# Side-chain changes in an antibody Fv against an EthD domain protein

The target was an EthD domain-containing protein from Alphaproteobacteria: MTITVTVMYPNTPGSNFDLDYYLTTHKELVGKTMGSSIINMKVIKGLGTPDPDAAAPFQIMAILEFESIETLHKAMSEHSEEVLGDIPNFTDIKPIVQFSENLN

The starting binder was an antibody Fv: VH: QVQLLQSGAELVRPGSSVKISCKASGYTFTDYDIHWVKQRPGQGLEWIGQILSLFGIVHYNGNFRDKATLTADKSSSTAYMHLSSLTSEDSAVYFCARDGDALRIMAYWGQGTLVTVSA VL: DIQMTQSPASLSVSVGETVTITCRASENINKQLIWYQQKQGKSPQLLVYATSYLADGVPSRFSGSGSGTQYSLKINSLQSEDFGSYYCQHHKGKSYTFGAGTKLEIK

Predicted starting complex, target first:
């Protein structure tokens, strides 16, 4: 069963997110460290909700797919310090991270 | 109510070491990071470092990399700072502080621990 | 490292006056600026975050502003409980640098 990792950056008032750094430097770091373990990676920008007066709850989300939970755990054990340690370089947001099993 | 309760005052000799504790209550310890801050008598604040409580990942101010060691014990909800090779320059009040709910800011502070290094 | 220059170093003022404290960063900190209040013998307390957002329980006589490299904290109609020290801090990147502080004394 493939595993999806969803990294969600809340649309928090007063927050900062350096998108240029994220899409270049951070993406490159993830590729160098975990790229051999990642099947697919997508970064999406929040546009809104069905309520036109509400801002999107998340401004940026990254969606990564791994071959298995074992592959994910190995990648995390080897590289999480470096990858998680880069987050302050592009944002002061505390991301929400969820591991999910793909059901189809 | 978030509370950070620090260990008591320390009177130590030059060349020795000290370990300061910061016991957290009123929240889930592993959901938040802990910062440490130094304040010499009558002087300003200096950031020492932070520990990501869930993973034990530490970021140091370069000036303290050879002075301070930050650790955390998830089972007791306690953060620790070990100061080594103490000199009179290390005499200060040391604070721990928890980050915010959504942002990495120093939102809640402990009461401080006075360390006095005296020959 | 981003340097923080805070001024004035000290200020002696009367209750009811309006006070402005300034903080200059050596580079753009993208409004990632915090103000703390520290009363004599106490821990620092969060006052303002993200330049202009008041922490819970902070009276509306406090306001923060700024952008880029220039930031300020304003206290309208100073009260006797407002004396103490004030510190700015940036939190851009992996660095958390404080300004040198402003000691606010009541005449």
């Amino acid at each position: 069963m493939t595993i999806t990792v969803t990294v969600m950056y809340p649309n928090t008032p007063g927050s900062n997110f350096d998108l240029d750094y994220y899409l270049t430097t951070h993406k490159e770091l993830v590729g160098k460290t975990m790229g051999s373990s990642i099947i697919n990676m997508k970064v999406i920008k929040g546009l809104g909700t069905p309520d036109p007066d509400a801002a999107a709850p998340f401004q940026i989300m990254a969606i990564l797919e791994f071959e298995s939970i074992e592959t994910l755990h190995k990648a995390m054990s080897e590289h999480s310090e470096e990858v998680l340690g880069d987050i302050p370089n592009f944002t002061d947001i505390k991301p929400i991270v969820q591991f999910s099993e793909n059901l189809n | 109510q978030v509370q950070l309760l620090q260990s008591g005052a320390e009177l130590v000799r030059p060349g020795s070491s000290v370990k300061i504790s910061c016991k957290a209550s009123g929240y889930t310890f592993t959901d938040y990071d802990i910062h440490w801050v130094k304040q010499r008598p009558g002087q300003g604040l200096e950031w020492i470092g932070q520990i990501l409580s869930l993973f034990g990942i530490v970021h140091y101010n370069g000036n303290f990399r050879d002075k301070a060691t930050l650790t955390a014990d998830k089972s007791s909800s306690t953060a620790y700072m070990h100061l080594s090779s103490l000199t009179s320059e290390d005499s200060a009040v040391y604070f721990c502080a928890r980050d915010g709910d959504a942002l990495r800011i120093m939102a809640y502070w402990g009461q401080g621990t006075l360390v006095t290094v005296s020959a | 490292d981003i340097q923080m220059t805070q001024s004035p170093a000290s200020l002696s003022v009367s209750v009811g006056e309006t006070v402005t404290i300034t903080c200059r960063a050596s580079e753009n900190i993208n409004k990632q600026l915090i103000w703390y209040q520290q009363k004599q013998g106490k821990s620092p307390q969060l006052l303002v975050y993200a330049t202009s957002y008041l922490a819970d329980g902070v009276p509306s006589r406090f306001s923060g502003s700024g952008s880029g490299t220039q930031y300020s904290l304003k206290i309208n109609s100073l009260q006797s409980e407002d004396f103490g020290s004030y510190y700015c801090q940036h939190h851009k990147g992996k660095s958390y640098t404080f300004g040198a502080g402003t000691k606010l004394e009541i005449k």

Residues are numbered sequentially along each chain, not by an antibody convention. All structures and effects on binding were computed, not measured.

The site comprised two target loop segments, Thr12 to Asn16 and Thr91 to Lys94, and a helical surface including Glu81, Leu84 and Pro88. Heavy-chain CDR-H3 engaged both loops, while CDR-H2 rested on the helical surface. The light chain met Pro13, Gly14, Asn16, Gly85, Pro88 and Asp92. Each variant was built from and compared with the current lead, the best design up to that point.

## Heavy phenylalanine 55 to tyrosine and heavy isoleucine 57 to phenylalanine

These CDR-H2 changes were predicted to strengthen binding, and the variant became the current lead. Heavy Tyr55 lay against target Leu84, as phenylalanine had. Heavy Phe57 kept the contact with target Glu81 and also reached Ser80. Its broader ring may have covered the helix better, although neither change was tested alone.

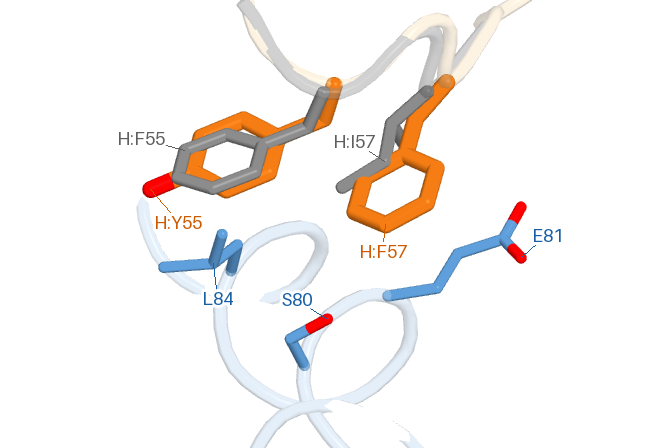
Heavy phenylalanine 55 to tyrosine and isoleucine 57 to phenylalanine, with old side chains gray, new ones orange, and target Ser80, Glu81 and Leu84 blue. Each close-up shows one of several predicted models, with close polar atoms joined by dashes; the text goes by what most predictions agree on, which may be fewer bonds.

## Heavy aspartate 99 to tyrosine

Computed binding went down sharply with tyrosine at this CDR-H3 position. Aspartate had formed a salt bridge with target Lys94, whereas tyrosine found no stable contact. Heavy Gly100 also lost its backbone hydrogen bond to that lysine. New packing by heavy Tyr32 against Lys94 apparently could not replace these polar interactions.

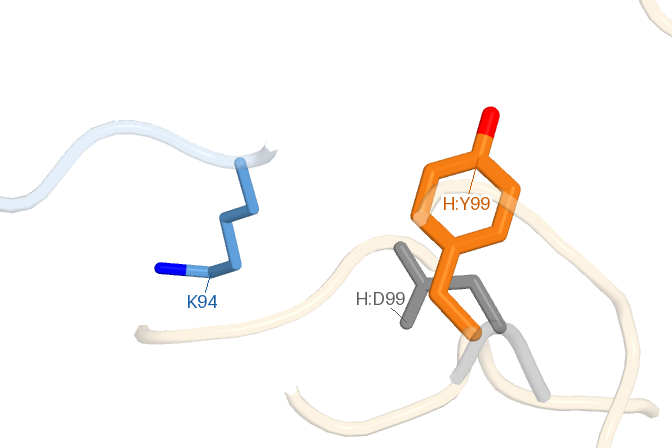
Heavy aspartate 99 to tyrosine, beside target Lys94.

## Heavy aspartate 101 to asparagine and light glycine 93 to tyrosine

This pair was predicted to weaken binding greatly. Heavy residue 101 only grazed target Lys94 in either form. In CDR-L3, light Tyr93 hydrogen-bonded to target Asp18 and packed against Asn89 and Phe90, but neighboring light Lys94 lost its hold on target Gly85, and CDR-H2 contacts shifted. Accommodating the ring may have cost more than its contacts returned.

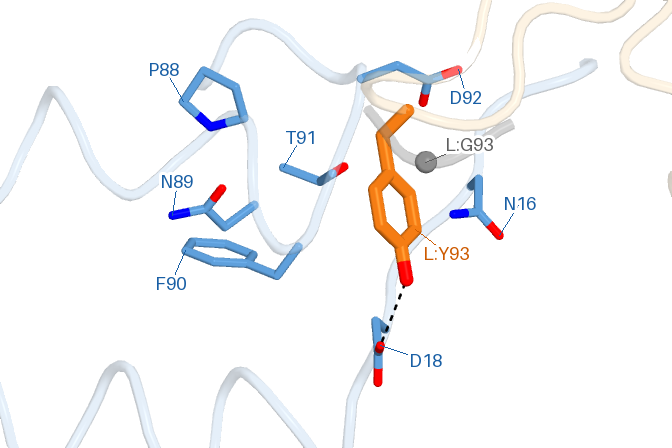
Light glycine 93 to tyrosine near target Asp18, Asn89 and Phe90, with the old binder superimposed on the new pose.

## Heavy aspartate 101 to tyrosine and light tyrosine 53 to asparagine

With these changes, computed binding went down. Light Tyr53 in CDR-L2 had covered target Pro13 and Gly14, while the smaller asparagine scarcely reached Pro13. Heavy Tyr101 only brushed target Lys94 and Ile96, though heavy Ala102 gained contact with target Pro10. The lost aromatic packing was a plausible cause, but it was not isolated.

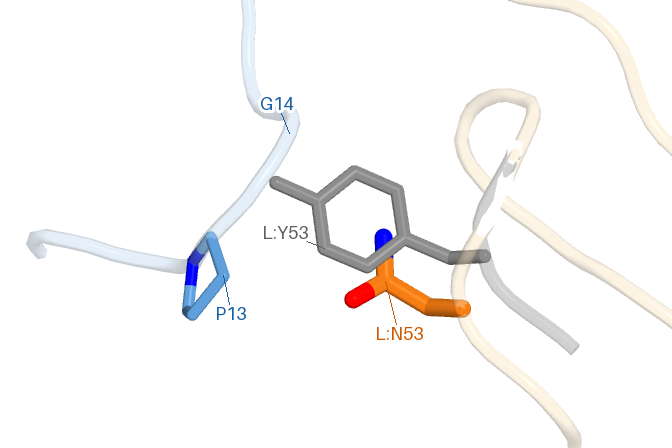
Light tyrosine 53 to asparagine, beside target Pro13 and Gly14.

## Heavy leucine 103 to serine and light tyrosine 53 to arginine

Serine and arginine together were predicted to weaken binding severely. Heavy Leu103 had nestled among target Thr12, Ser15, Asp92 and Ile93, bridging both loops, and light Tyr53 had rested on Pro13 and Gly14. The variant could not be placed reliably on the target, so loss of this packing remained an inference.

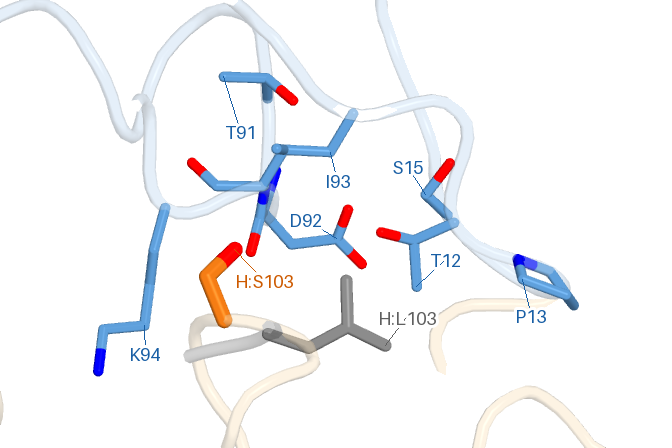
Heavy leucine 103 to serine near target Thr12, Ser15, Asp92 and Ile93, with the variant superimposed on the earlier pose.

## Heavy leucine 103 to glutamate

Glutamate alone sent computed binding far down, and the pose was again uncertain. The change probably put a negative charge near target Asp92 while removing the nonpolar side chain that had fitted between the loops.

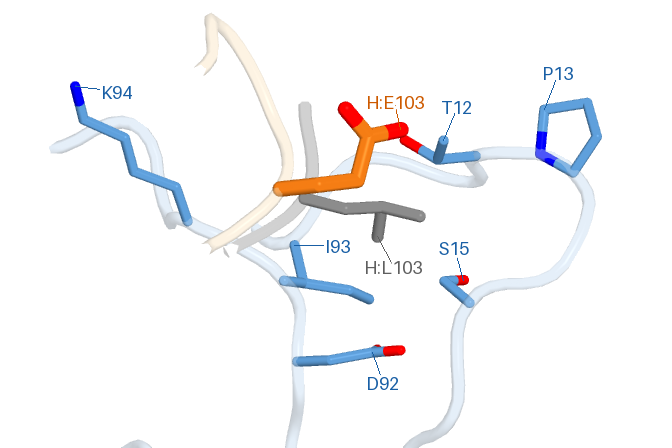
Heavy leucine 103 to glutamate, with target Thr12, Ser15, Asp92 and Ile93.

## Heavy alanine 102 to glutamine

Computed binding went up with glutamine at this CDR-H3 position. Alanine had packed against target Thr12 and shared a backbone-to-backbone hydrogen bond with target Lys94. Glutamine preserved both and added a hydrogen bond to Thr12, a likely benefit of its longer, polar side chain. This variant, which retained heavy Tyr55 and Phe57, became the current lead.

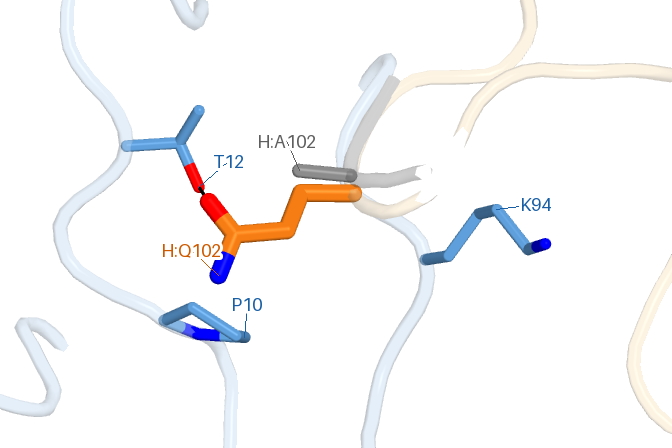
Heavy alanine 102 to glutamine, with target Pro10, Thr12 and Lys94.

## Heavy leucine 103 to asparagine and light glutamine 32 to arginine

The combination was predicted to weaken binding markedly. Heavy Asn103 made only glancing contacts where leucine had packed, and heavy Arg104 lost its backbone hydrogen bond with target Asp92. In CDR-L1, light Arg32 exchanged glutamine's hydrogen bond to Asp92 for bonds to the target backbone at Pro88 and Thr91. These apparently did not offset the disruption around Asp92.

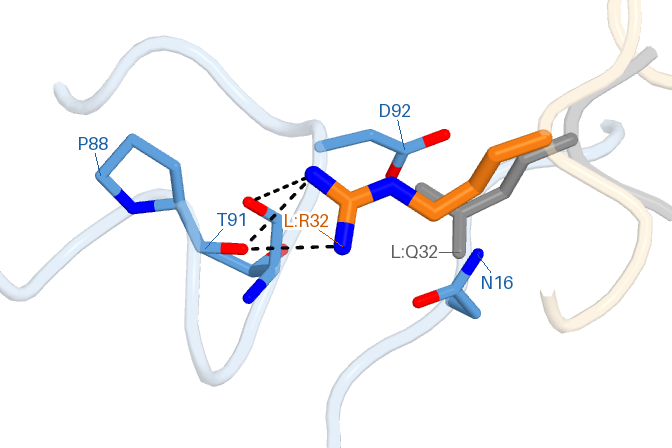
Light glutamine 32 to arginine, with target Asn16, Pro88, Thr91 and Asp92.

## Heavy phenylalanine 57 to leucine and light lysine 94 to leucine

Computed binding dropped steeply with leucine at both positions. Heavy Leu57 kept target Glu81 but no longer reached Ser80. Light Leu94 stayed against target Pro88 but lost the packing and hydrogen bond at Gly85, consistent with a side chain that has no donor for a backbone carbonyl. Either change could have been responsible.

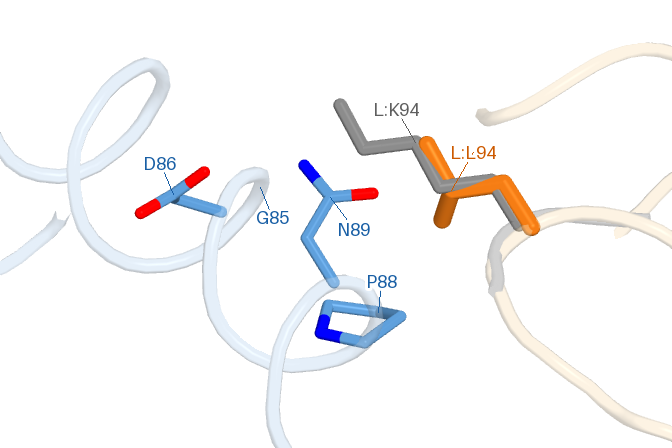
Light lysine 94 to leucine, near target Gly85 and Pro88.

## Heavy glycine 100 to arginine and light glycine 93 to leucine

Replacing these glycines was predicted to weaken binding greatly. The backbone of heavy Gly100 had hydrogen-bonded to target Lys94, and light Gly93 had just touched target Pro88. No dependable pose emerged, leaving crowding, backbone strain and repulsion between arginine and target Lys94 as possibilities only.

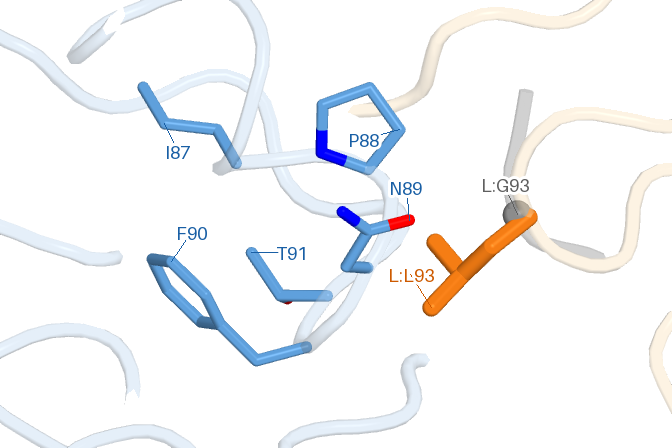
Light glycine 93 to leucine near target Pro88 and Asn89, with the variant superimposed on the earlier pose.

## Heavy tyrosine 55 to methionine and light lysine 94 to glutamine

In this variant, computed binding went down. Heavy Met55 only skimmed target Ser80 and Leu84, suggesting that a flexible chain covered Leu84 less well than a ring. Light Gln94 preserved the hydrogen bond to target Gly85 but not the packing there, and light Gln32 lost its hydrogen bond to target Asp92. These effects could not be separated.

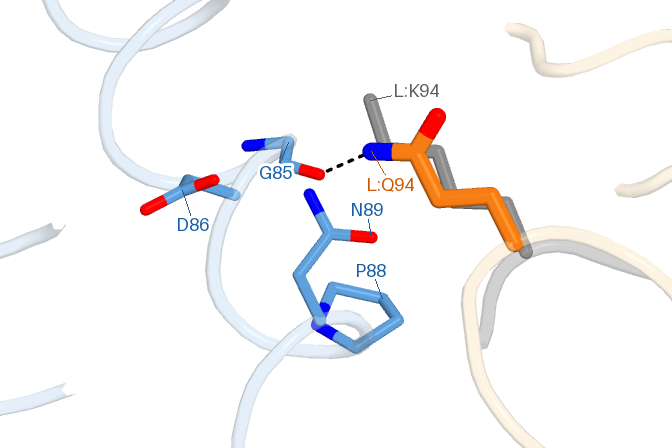
Light lysine 94 to glutamine, near target Gly85 and Pro88.

## Heavy aspartate 99 to phenylalanine and light alanine 50 to valine

A large fall in computed binding followed these changes. Light Val50 in CDR-L2 contacted target Gly14, as alanine had. With heavy Phe99, as with tyrosine earlier, target Lys94 lost its salt bridge and its hydrogen bond with heavy Gly100, which pointed to the missing aspartate. The hydrogen bond from light Gln32 to target Asp92 also disappeared.

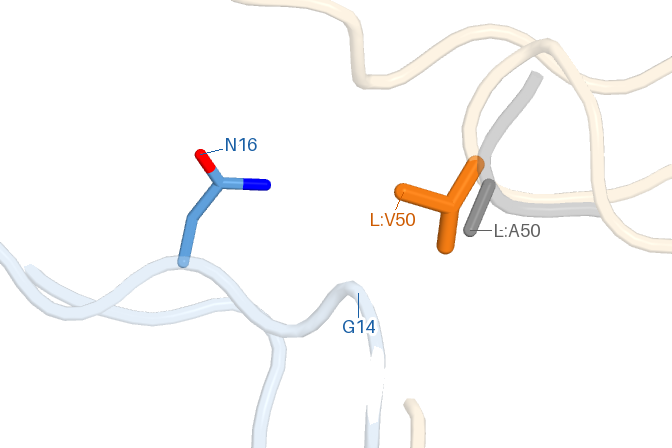
Light alanine 50 to valine, beside target Gly14 and Asn16.

## Heavy phenylalanine 57 to arginine

Arginine here was predicted to weaken binding substantially. It packed against target Glu81 without forming a salt bridge and gave up Ser80, while light Lys94 lost its packing against target Gly85. Despite the nearby acid, this surface seemed to prefer an aromatic ring to an opposite charge.

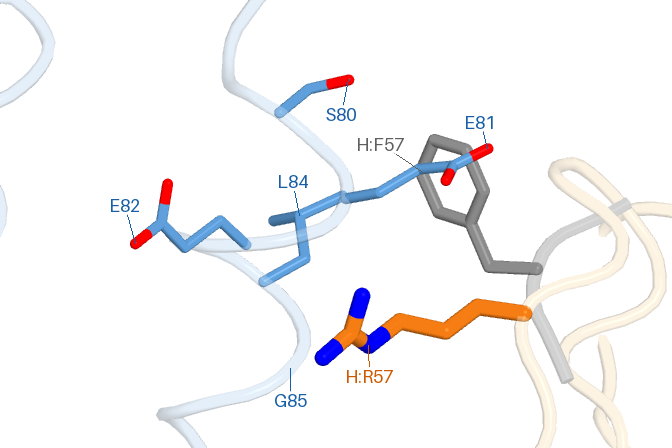
Heavy phenylalanine 57 to arginine, near target Ser80, Glu81 and Gly85.

## Heavy arginine 104 to alanine and light glycine 93 to leucine

Computed binding went far down with this pair, and the variant's position was uncertain. Heavy Arg104 had packed against target Pro88 and Asp92 and hydrogen-bonded to the backbone of Thr91 and Ile93. Alanine's methyl group could not supply such bonds, although the light-chain change may also have contributed.

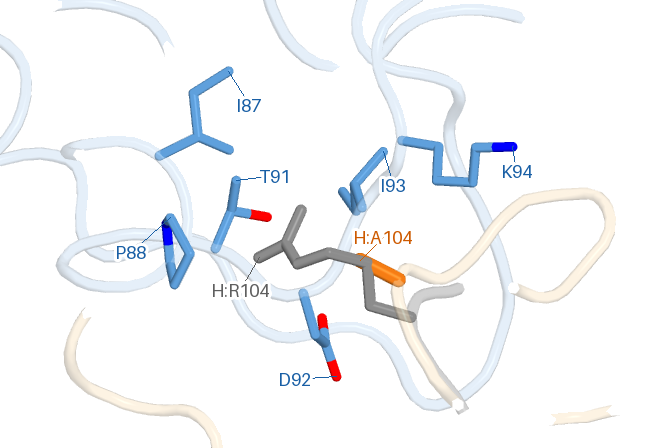
Heavy arginine 104 to alanine, with target Pro88, Thr91, Asp92 and Ile93.

## Heavy tyrosine 32 to tryptophan and light asparagine 30 to proline

These CDR-H1 and CDR-L1 changes were predicted to weaken binding sharply. Tryptophan packed against target Lys94, which tyrosine had hardly reached, but heavy Gly100 lost its hydrogen bond there. Light Pro30 lacked asparagine's backbone hydrogen bond to target Asn16, perhaps because proline constrains the backbone. Added packing again seemed a poor exchange for polar contacts.

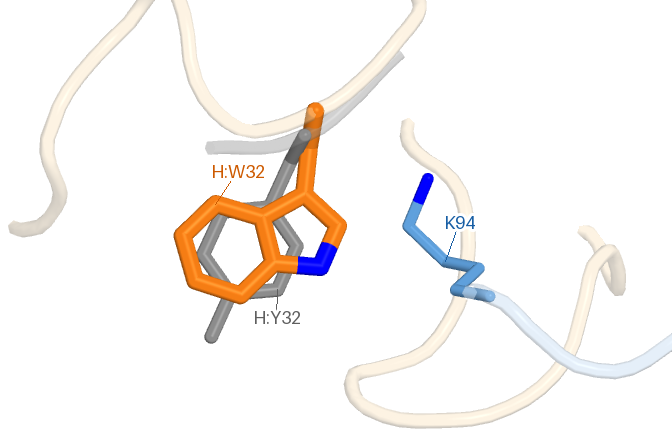
Heavy tyrosine 32 to tryptophan, beside target Lys94.

## Heavy tyrosine 55 to alanine and heavy glutamine 102 to asparagine

Shortening both side chains brought computed binding down steeply. Heavy Asn102 retained glutamine's hydrogen bonds and also touched target Pro10. Heavy Ala55, however, lost target Leu84, and heavy Phe57 lost target Ser80, making CDR-H2 the likelier source of the decline.

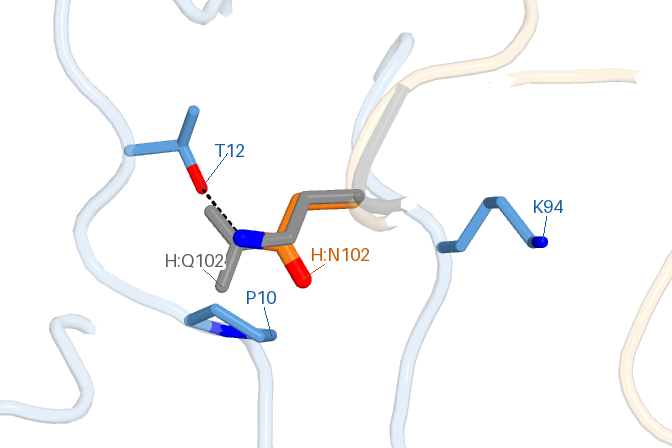
Heavy glutamine 102 to asparagine, with target Pro10, Thr12 and Lys94.

## Light glycine 93 to histidine

Histidine by itself was predicted to weaken binding greatly. It brushed target Asn89 instead of Pro88, and light His91 gained a hydrogen bond to target Asp92. The contacts did not explain the result; CDR-L3 may have needed glycine's small size or backbone freedom.

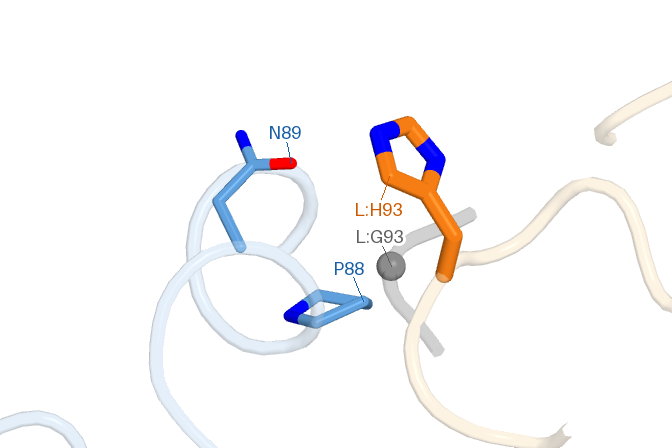
Light glycine 93 to histidine, beside target Pro88 and Asn89.

## Heavy leucine 103 to isoleucine and light glycine 93 to aspartate

Computed binding fell far below that of the current lead. Heavy Ile103, branched differently from leucine, kept target Thr12, Ser15 and Asp92 but lost Ile93. Light Asp93 sat close to target Asp18, where like charges probably repelled. Either effect may have outweighed a new hydrogen bond from light His91 to target Asp92.

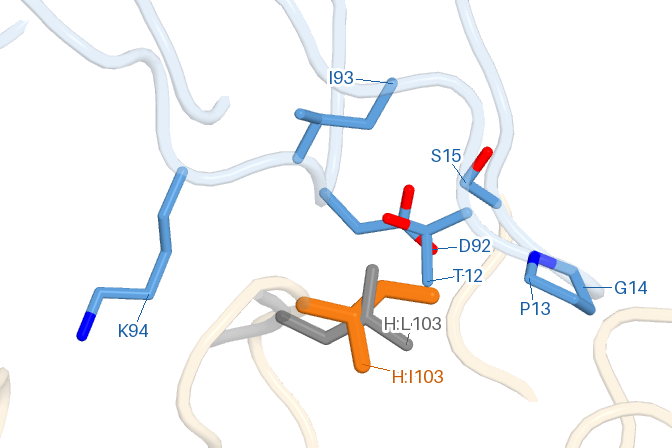
Heavy leucine 103 to isoleucine, with target Thr12, Ser15, Asp92 and Ile93.

## The final design and the target's preferences

The best design carried three heavy-chain changes: phenylalanine 55 to tyrosine, isoleucine 57 to phenylalanine and alanine 102 to glutamine. Its predicted binding was far stronger than that of the starting Fv, and its interface was modelled with confidence.

Its sequence was: VH: QVQLLQSGAELVRPGSSVKISCKASGYTFTDYDIHWVKQRPGQGLEWIGQILSLYGFVHYNGNFRDKATLTADKSSSTAYMHLSSLTSEDSAVYFCARDGDQLRIMAYWGQGTLVTVSA VL: DIQMTQSPASLSVSVGETVTITCRASENINKQLIWYQQKQGKSPQLLVYATSYLADGVPSRFSGSGSGTQYSLKINSLQSEDFGSYYCQHHKGKSYTFGAGTKLEIK

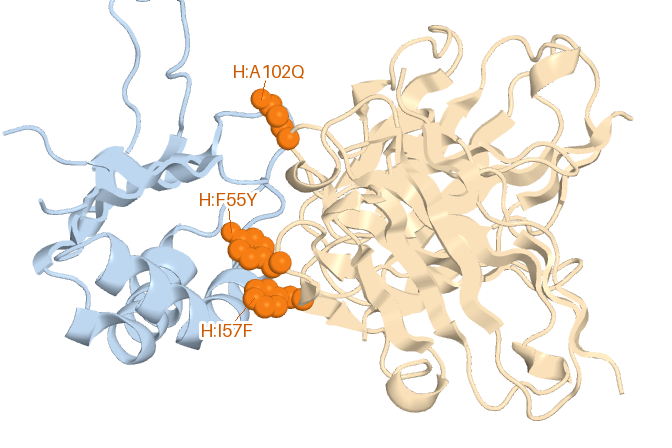
The final complex, with the target pale blue, the binder pale orange and side chains that differ from the start as orange spheres.

The predictions favored an interface centered on CDR-H3. Heavy Asp99 supplied the charge partner for target Lys94, supported by the backbone of heavy Gly100. Heavy Gln102 offered a polar side chain to target Thr12, heavy Leu103 provided a nonpolar fit between the loops, and heavy Arg104 donated hydrogen bonds to the target backbone.

Around this center, the favored design had aromatic rings at heavy 55 and 57 against the helical surface, another at light 53 over target Pro13 and Gly14, glycine at light 93, and lysine at light 94 reaching target Gly85. Support for heavy 55, 100 and 104 and light 53 and 94 came only from paired changes and was less direct. The predictions argued against rings at heavy 99, polar or charged residues at heavy 103, arginine at heavy 57, and every replacement tried for light Gly93. Added contact was favored when it left the existing salt bridge, hydrogen bonds and packing intact.